Building a nanobody interface on the RelE toxin

The target is RelE, the toxin of a bacterial addiction module, which stops protein synthesis by cleaving messenger RNA on the ribosome. The binder is a nanobody, a single antibody domain that reaches its target mostly through three loops, CDR1, CDR2 and CDR3. The chemical problem is that the site is mixed. Greasy side chains sit among positive and negative ones, so a binder has to bury nonpolar surface without stranding a charge or setting like charges against each other.

Target, RelE: MAWRVEYSAAALKTLRRLDPPIQRRITSFIETRVVDDPRHVGKAMRGDQRAWRYRVGNFRLICDIHDASRTVFVVRIGDRKEVYR
Binder, starting nanobody: QVQLVESGGGLVQAGGSLRLSCAASGYLGPDGFMGWYRQAPGKERELVAGISKKEVIIYYADSVKGRFTISRDNAKNTVYLQMNSLKPEDTAVYYCAASDYFFTPEPYWGQGTQVTVSS

Numbering runs sequentially along each chain as shown, not by an antibody scheme. On the target, the helices supply nonpolar L12, L15, I30 and V35, along with the charged R16, R24 and E31. A neighboring strand supplies R4, V5, E6 and Y7, and its exposed backbone can also form hydrogen bonds. Structures and binding outcomes alike are computed here; nothing has been measured in the lab. Each mutant is compared with the incumbent, the best design so far, and replaces it only if it is predicted to do better.

The first mutant carries Y59R, a swap in CDR2 that trades an aromatic ring for a long, positively charged chain. The starting nanobody has no reliably predicted placement on RelE, so what Y59 touches can't be said. Carrying Y59R, the complex with the target is predicted to be less stable than the incumbent's. The placement remains unreliable, so contacts don't explain the drop. The start stays the incumbent.

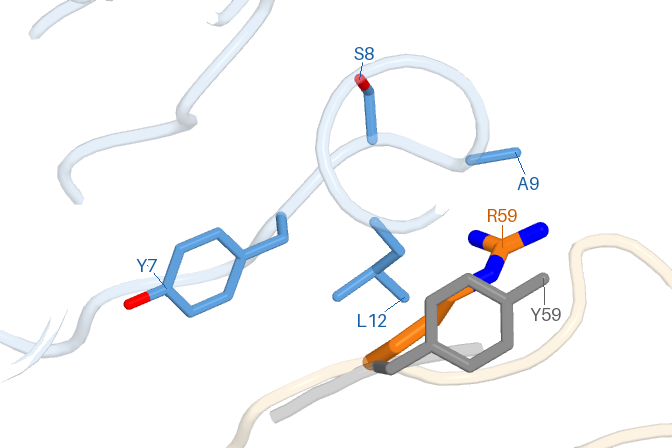
Y59R on the binder, with the old side chain in gray, the new one in orange and target residues Y7, S8, A9 and L12 in blue. Dashes in these pictures mark polar contacts in a single prediction; the discussion ignores those that don't recur across predictions.

The next swap, F102G, is in CDR3 and removes a whole aromatic side chain. The contacts of F102 are as uncertain as the rest of the starting pose. Swap in F102G and the binder ends up far stronger, by prediction. The loop now has a usable modelled placement, in which G102 only grazes the target's Q23. So little contact can't account for the gain directly; perhaps a bulky ring here kept the loop from settling. F102G is carried forward.

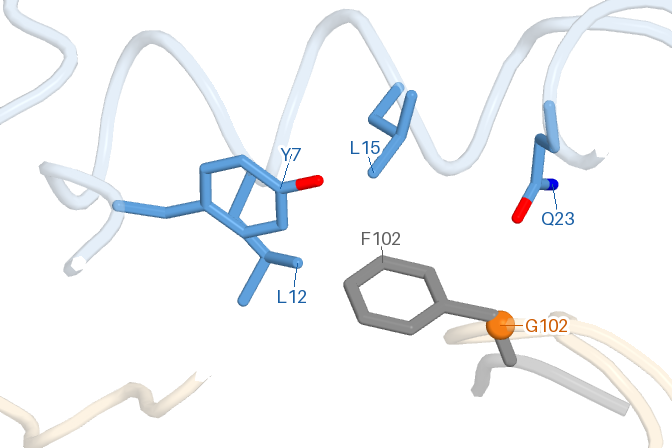
F102G on the binder, with target residues Y7, L12, L15 and Q23.

E55I, in CDR2, replaces a negative side chain with a greasy one. In the incumbent, E55 lightly touches the target's R4. The predicted outcome of E55I for engagement of RelE is a large loss, and the reliable placement disappears. Glutamate's charge suits an arginine and isoleucine has none to offer, which may contribute, though so slight a contact hardly explains so large a drop. The incumbent keeps E55.

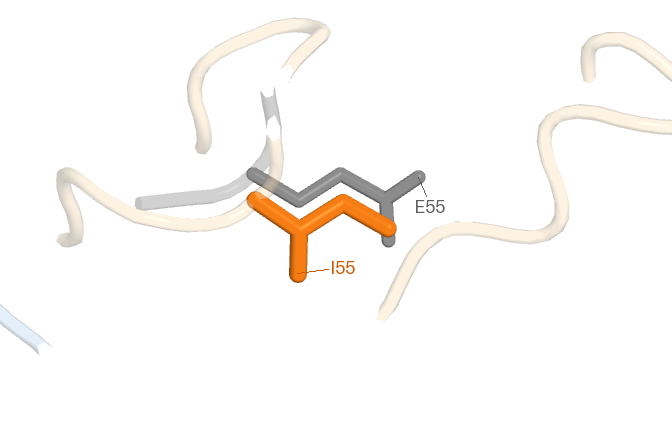
E55I on the binder, where no target residue is close enough to be drawn.

T104S, in CDR3, trims one methyl group and keeps the hydroxyl. T104 makes only marginal contact with the target's R16. T104S is likely an improvement. S104 meets R16 just as lightly, while the binder's Y101 now also rests against the target's Q23. That extra packing may help, but position 104 itself shows no clear cause. T104S joins F102G in the incumbent.

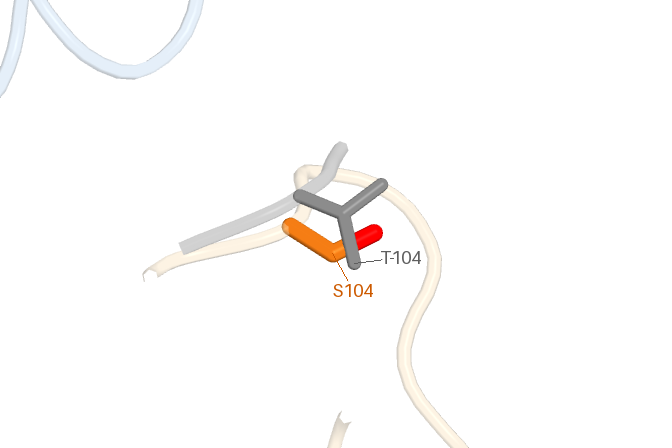
T104S on the binder, where no target residue is close enough to be drawn.

I57F/Y101F changes two loops at once. In CDR2, I57 nestles against the target's Y7, T27, I30 and E31; in CDR3, Y101 lies over P20, Q23 and R24. Carrying I57F/Y101F, the complex is predicted to be far less stable than the incumbent's. F57 keeps its neighbors and adds V5, and the binder's K54 gains a salt bridge with the target's E31. Against that, F101 lets go of P20, F33 loses T27, and hydrogen bonds from Y37 to R16 and from S52 to E31 vanish. The lost polar contacts may outweigh the added ring, but the pair can't be split. The incumbent stands.

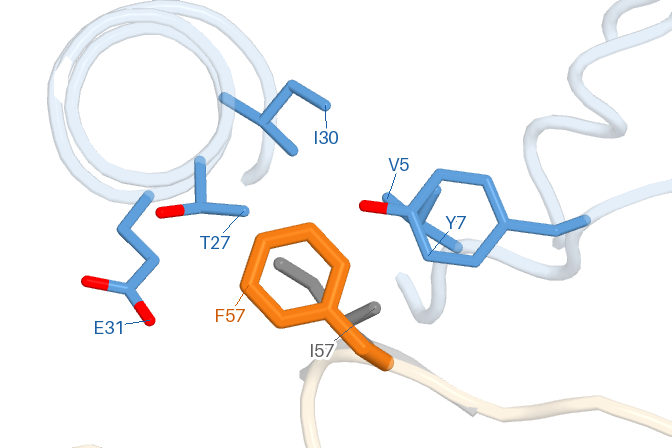
I57F on the binder, with target residues V5, Y7, T27, I30 and E31.

Y101S tests that CDR3 position by itself, replacing the large ring that covers the target's P20, Q23 and R24 with a very small polar group. Swap in Y101S and the binder ends up much weaker, by prediction, with no dependable placement left. Serine is probably too small to cover the surface that tyrosine does. Y101 stays in the incumbent.

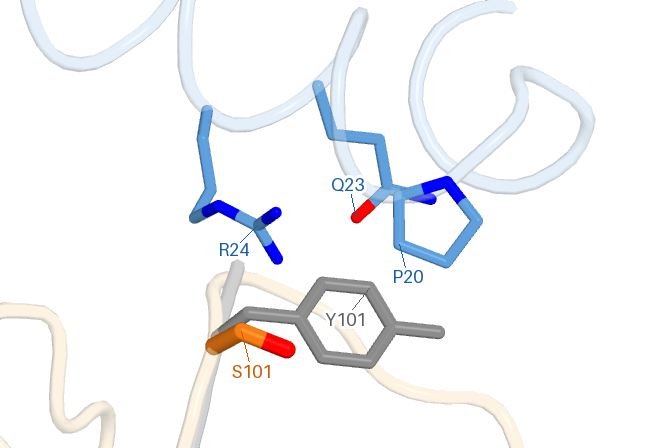
Y101S on the binder, with target residues P20, Q23 and R24.

I57E/D100F puts a charge in CDR2 and removes one from CDR3. I57 packs against the target's Y7, T27, I30 and E31, while the backbone of D100 hydrogen-bonds to R24. The predicted outcome of I57E/D100F for engagement of RelE is a large loss, and the pose can no longer be trusted. A glutamate at 57 would bring negative charge toward the target's E31, a plausible reason, but neither swap is isolated. The incumbent is unchanged.

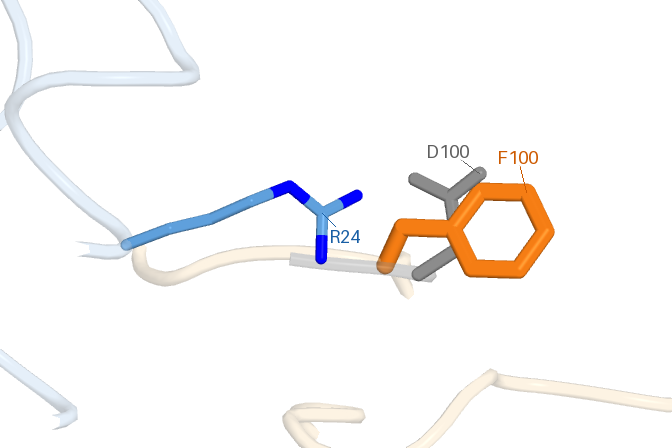
D100F on the binder, with the mutant laid onto the earlier design's pose and target residue R24 shown.

F103W, in CDR3, exchanges one aromatic side chain for a larger one. F103 packs on the target's Y7, L12 and R16, and its backbone hydrogen-bonds to Q23. F103W is likely a wash. W103 keeps Y7 and L12, trades its packing on R16 for L15, and adds a backbone hydrogen bond to R16. Elsewhere, F33 loses T27, V56 loses E31 and Y101 loses Q23. Gains near the tryptophan may simply be offset by those losses. F103 remains in the incumbent.

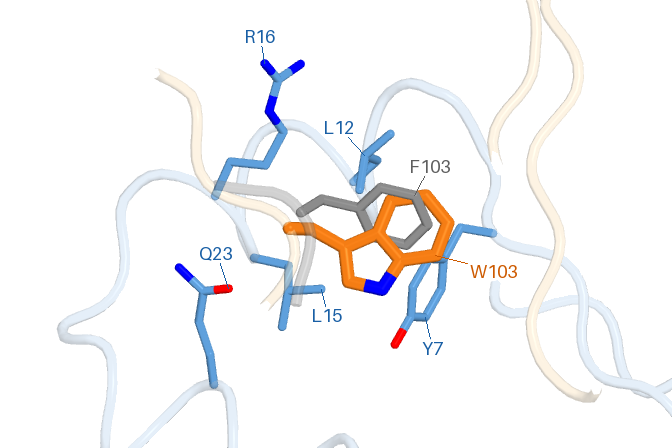
F103W on the binder, with target residues Y7, L12, L15, R16 and Q23.

V56T/S104L makes one CDR2 residue more polar and one CDR3 residue greasier. V56 packs on the target's E31 and V35 and pairs backbone to backbone with V5; S104 brushes R16. Carrying V56T/S104L, the complex is predicted to be much less stable than the incumbent's. T56 keeps the backbone pairing and hydrogen-bonds to E31, but no longer packs on V35. L104 skims R16 and Q23, Y101 loses Q23, and the binder's D31 comes close to the target's E31, like charge to like. That repulsion may hurt, though the blame can't be divided between the swaps. Neither is kept.

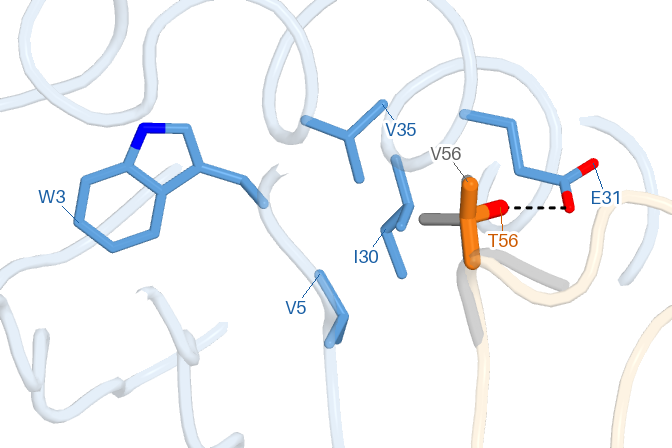
V56T on the binder, with target residues W3, V5, I30, E31 and V35.

F33V, in CDR1, shrinks an aromatic side chain that rests on the target's T27. Swap in F33V and the binder ends up weaker, by prediction. V33 holds no lasting contact, probably because valine is smaller. The binder's D31 also gives up its salt bridge with the target's R24, though it still packs there, and Y101 comes away from R24. The T27 contact can't be the whole story, since F103W lost it too and broke even. F33 stays in the incumbent.

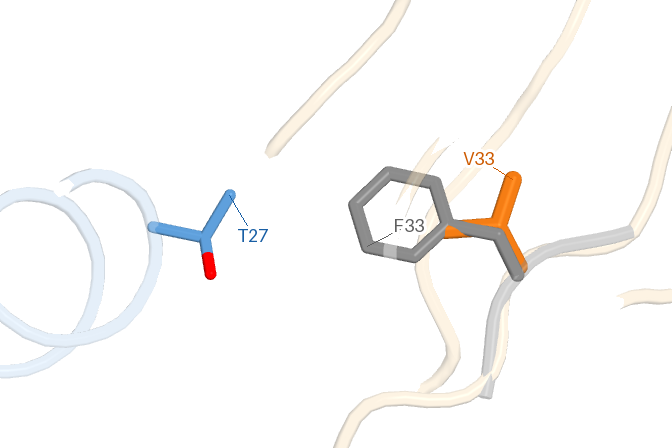
F33V on the binder, with target residue T27.

Y59W returns to CDR2, where Y59 now has a trusted position against the target's Y7 and L12. The swap keeps an aromatic side chain but makes it bulkier. The predicted outcome of Y59W for engagement of RelE is a large loss, and the reliable pose goes with it. Tryptophan may be too large for this spot, although without a pose that stays a guess. Y59 is retained.

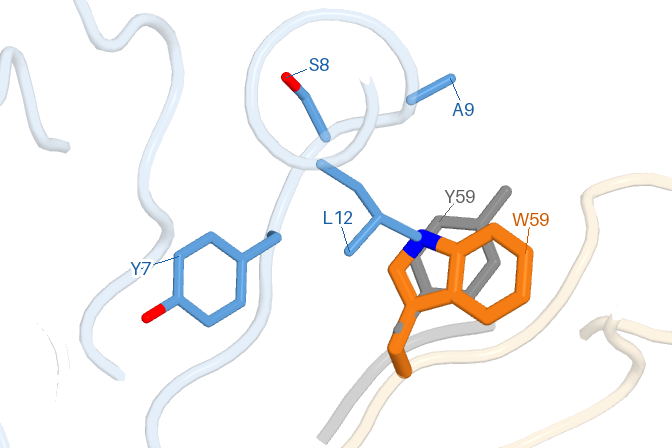
Y59W on the binder, with target residues Y7, S8, A9 and L12.

I58T/F103W pairs a new CDR2 swap with the tryptophan already seen. I58 packs on the target's R4 and its backbone pairs with V5 and Y7; F103 has the contacts described earlier. I58T/F103W is likely an improvement. T58 gives up R4 but keeps the backbone pairing, and W103 again packs on Y7, L12 and L15, with backbone hydrogen bonds to R16 and Q23. I57 gains V5, while F33 loses T27 and Y101 loses Q23 and R24. Because F103W alone was level with this same incumbent, the gain points to I58T, or to the two together; a nonpolar isoleucine may have been a poor partner for charged R4. Both swaps go forward.

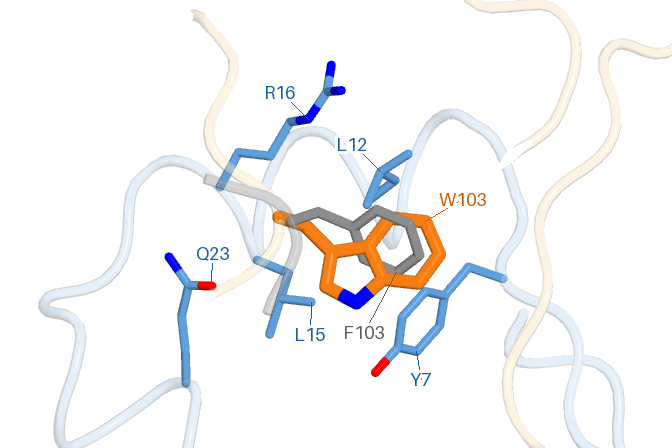
F103W on the binder, with target residues Y7, L12, L15, R16 and Q23.

D100E lengthens an acidic CDR3 side chain by one carbon and keeps its charge. In the new incumbent, D100 has no lasting contact with the target. Carrying D100E, the complex is predicted to be about as stable as the incumbent's. E100 makes no lasting contact either, which fits so small a change. D100 stays.

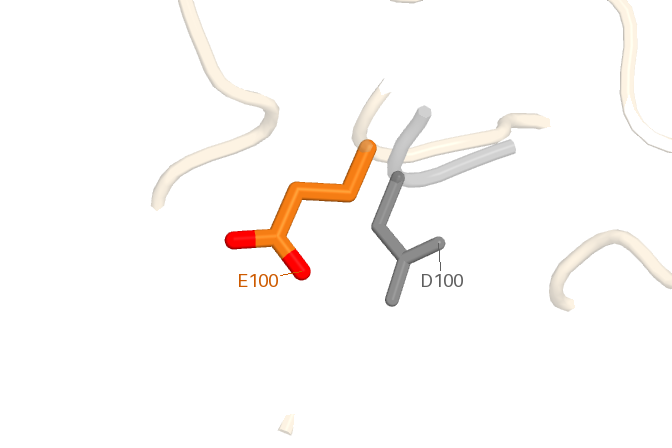
D100E on the binder, where no target residue is close enough to be drawn.

D31F/S99T swaps a charge for a ring in CDR1 and adds a methyl group in CDR3. D31 packs on the target's R24; S99 has no steady partner. Swap in D31F/S99T and the binder ends up far weaker, by prediction. Neither F31 nor T99 finds a lasting contact. Losing a negative charge beside R24 is a reasonable suspect, but S99T was not tried separately. The incumbent holds.

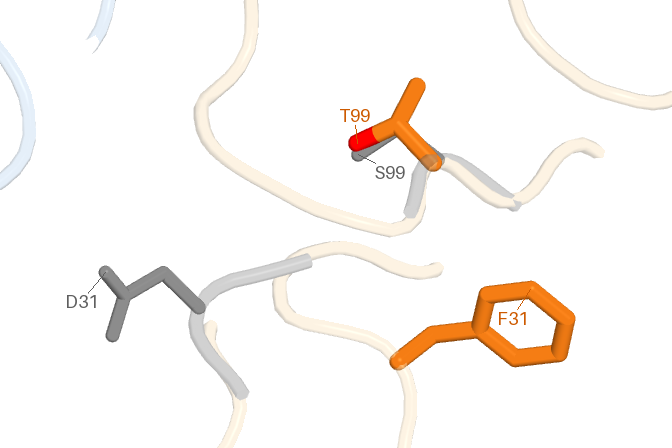
D31F/S99T on the binder, with the old binder laid onto the new pose and no target residue close enough to be drawn.

Y59S/W103H shrinks side chains in two loops. Y59 now packs on the target's S8, A9 and L12, and W103 on Y7, L12 and L15, with its backbone bonded to R16 and Q23. The predicted outcome of Y59S/W103H for engagement of RelE is a large loss, with no trustworthy placement. Smaller, more polar side chains probably cover the nonpolar L12 less well, but the two effects can't be separated. Both old residues remain.

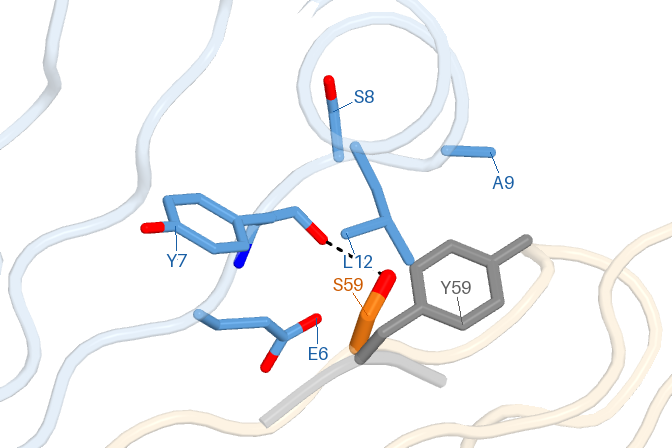
Y59S on the binder, with target residues E6, Y7, S8, A9 and L12.

Y59H/Y101R tries a smaller ring in CDR2 and a long positive chain in CDR3. Y59 packs on the target's S8, A9 and L12, and Y101 on P20. Y59H/Y101R is likely a setback. The side chain of H59 hydrogen-bonds to the backbone of Y7 and still covers A9 and L12, but S8 is lost. R101 scarcely meets P20, and I57 loses V5. A charged chain is a poor match for a proline, which may matter, though the swaps came as a pair. The incumbent is kept.

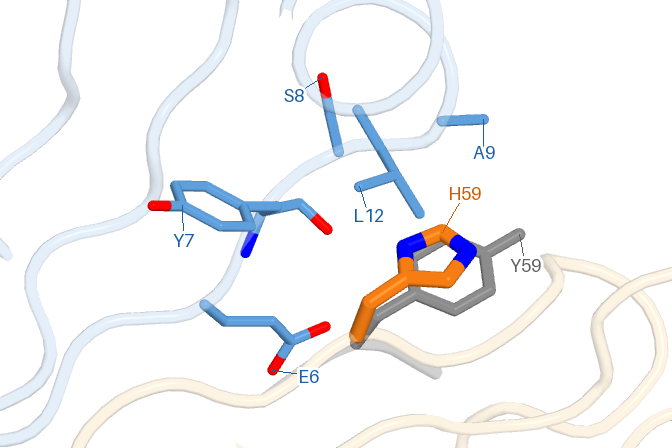
Y59H on the binder, with target residues E6, Y7, S8, A9 and L12.

Y59L keeps position 59 greasy but removes the ring that rests on the target's S8, A9 and L12. Carrying Y59L, the complex is predicted to be far less stable than the incumbent's. L59 packs on Y7 and L12 but loses S8 and A9, and hydrogen bonds to R16 from Y37 and from the backbone of W103 disappear. Leucine, smaller and without a ring, seems unable to cover the same surface. Y59 stays.

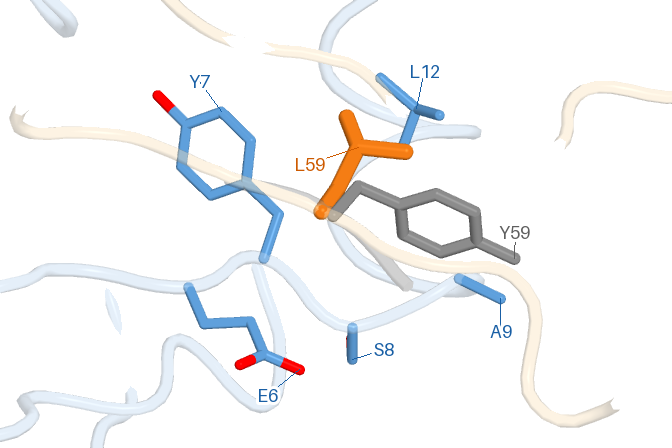
Y59L on the binder, with target residues E6, Y7, S8, A9 and L12.

D31E, in CDR1, keeps the negative charge on a slightly longer chain. D31 packs on the target's R24. Swap in D31E and the binder ends up binding about as the incumbent does, by prediction. E31 of the binder still packs on R24 and adds a salt bridge with it. The preserved charge may explain why little changes, though the added bridge brings no visible benefit. D31 stays.

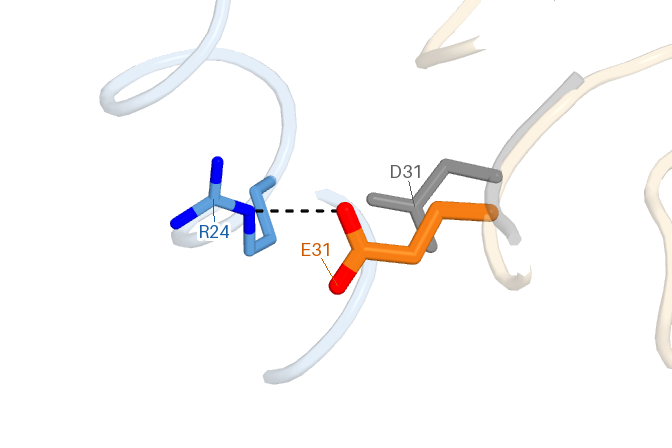
D31E on the binder, with target residue R24.

The best design overall is therefore the starting nanobody with F102G, T104S, I58T and F103W, predicted to bind far better than the start.

Final design: QVQLVESGGGLVQAGGSLRLSCAASGYLGPDGFMGWYRQAPGKERELVAGISKKEVITYYADSVKGRFTISRDNAKNTVYLQMNSLKPEDTAVYYCAASDYGWSPEPYWGQGTQVTVSS

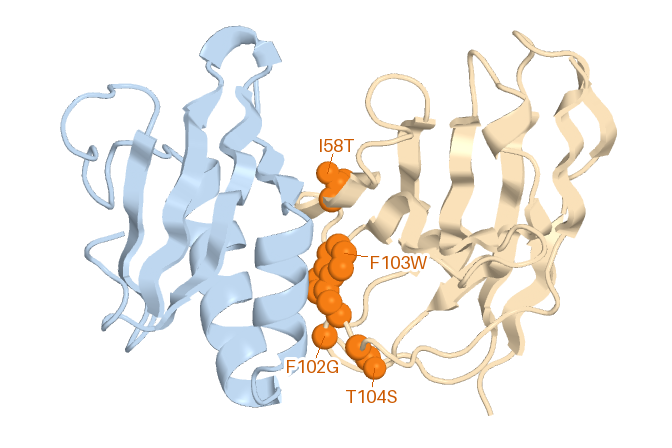
The whole final complex, with the target in pale blue, the binder in pale orange and the side chains that differ from the start as orange spheres.

What does this target want from a binder? The predictions favor a tyrosine at 59, over S8, A9 and L12: every replacement tried there ranks lower, whether charged, bulkier, smaller or merely greasy, though serine and histidine were tested only in pairs. They also favor a tyrosine at 101, against P20. Serine alone fails badly there, and phenylalanine and arginine fare poorly in pairs. Position 103 wants a large aromatic side chain over Y7 and L12; phenylalanine and tryptophan rank alike when only that residue changes, and histidine appears only in a losing pair.

In CDR2, the backbone of residues 56 and 58 pairs with the target's strand at V5 and Y7. V56 and I57 add nonpolar cover around V35 and I30, and the pairs that alter them do badly, without proving which swap is at fault. Threonine at 58 is favored, at least alongside W103. Near R24, an acidic residue at 31 is the safer choice, with aspartate and glutamate about equal. E55 is worth keeping, though its light touch on R4 doesn't explain why. K54 beside E31 and K65 bridged to E6 make sense by charge, but neither was varied.

The predictions also favor keeping CDR3 slim at 102 and 104, with glycine and serine, even though neither gain is explained by direct contact. F33 is better than valine, yet it has no lasting contact in the final model, so its role is unclear. What to avoid is bulk at 102, a small side chain at 101, and any casual replacement of Y59. It is also wise to avoid placing negative charge near the target's E31, or giving up the negative charge near R24, though the evidence for both comes from paired swaps.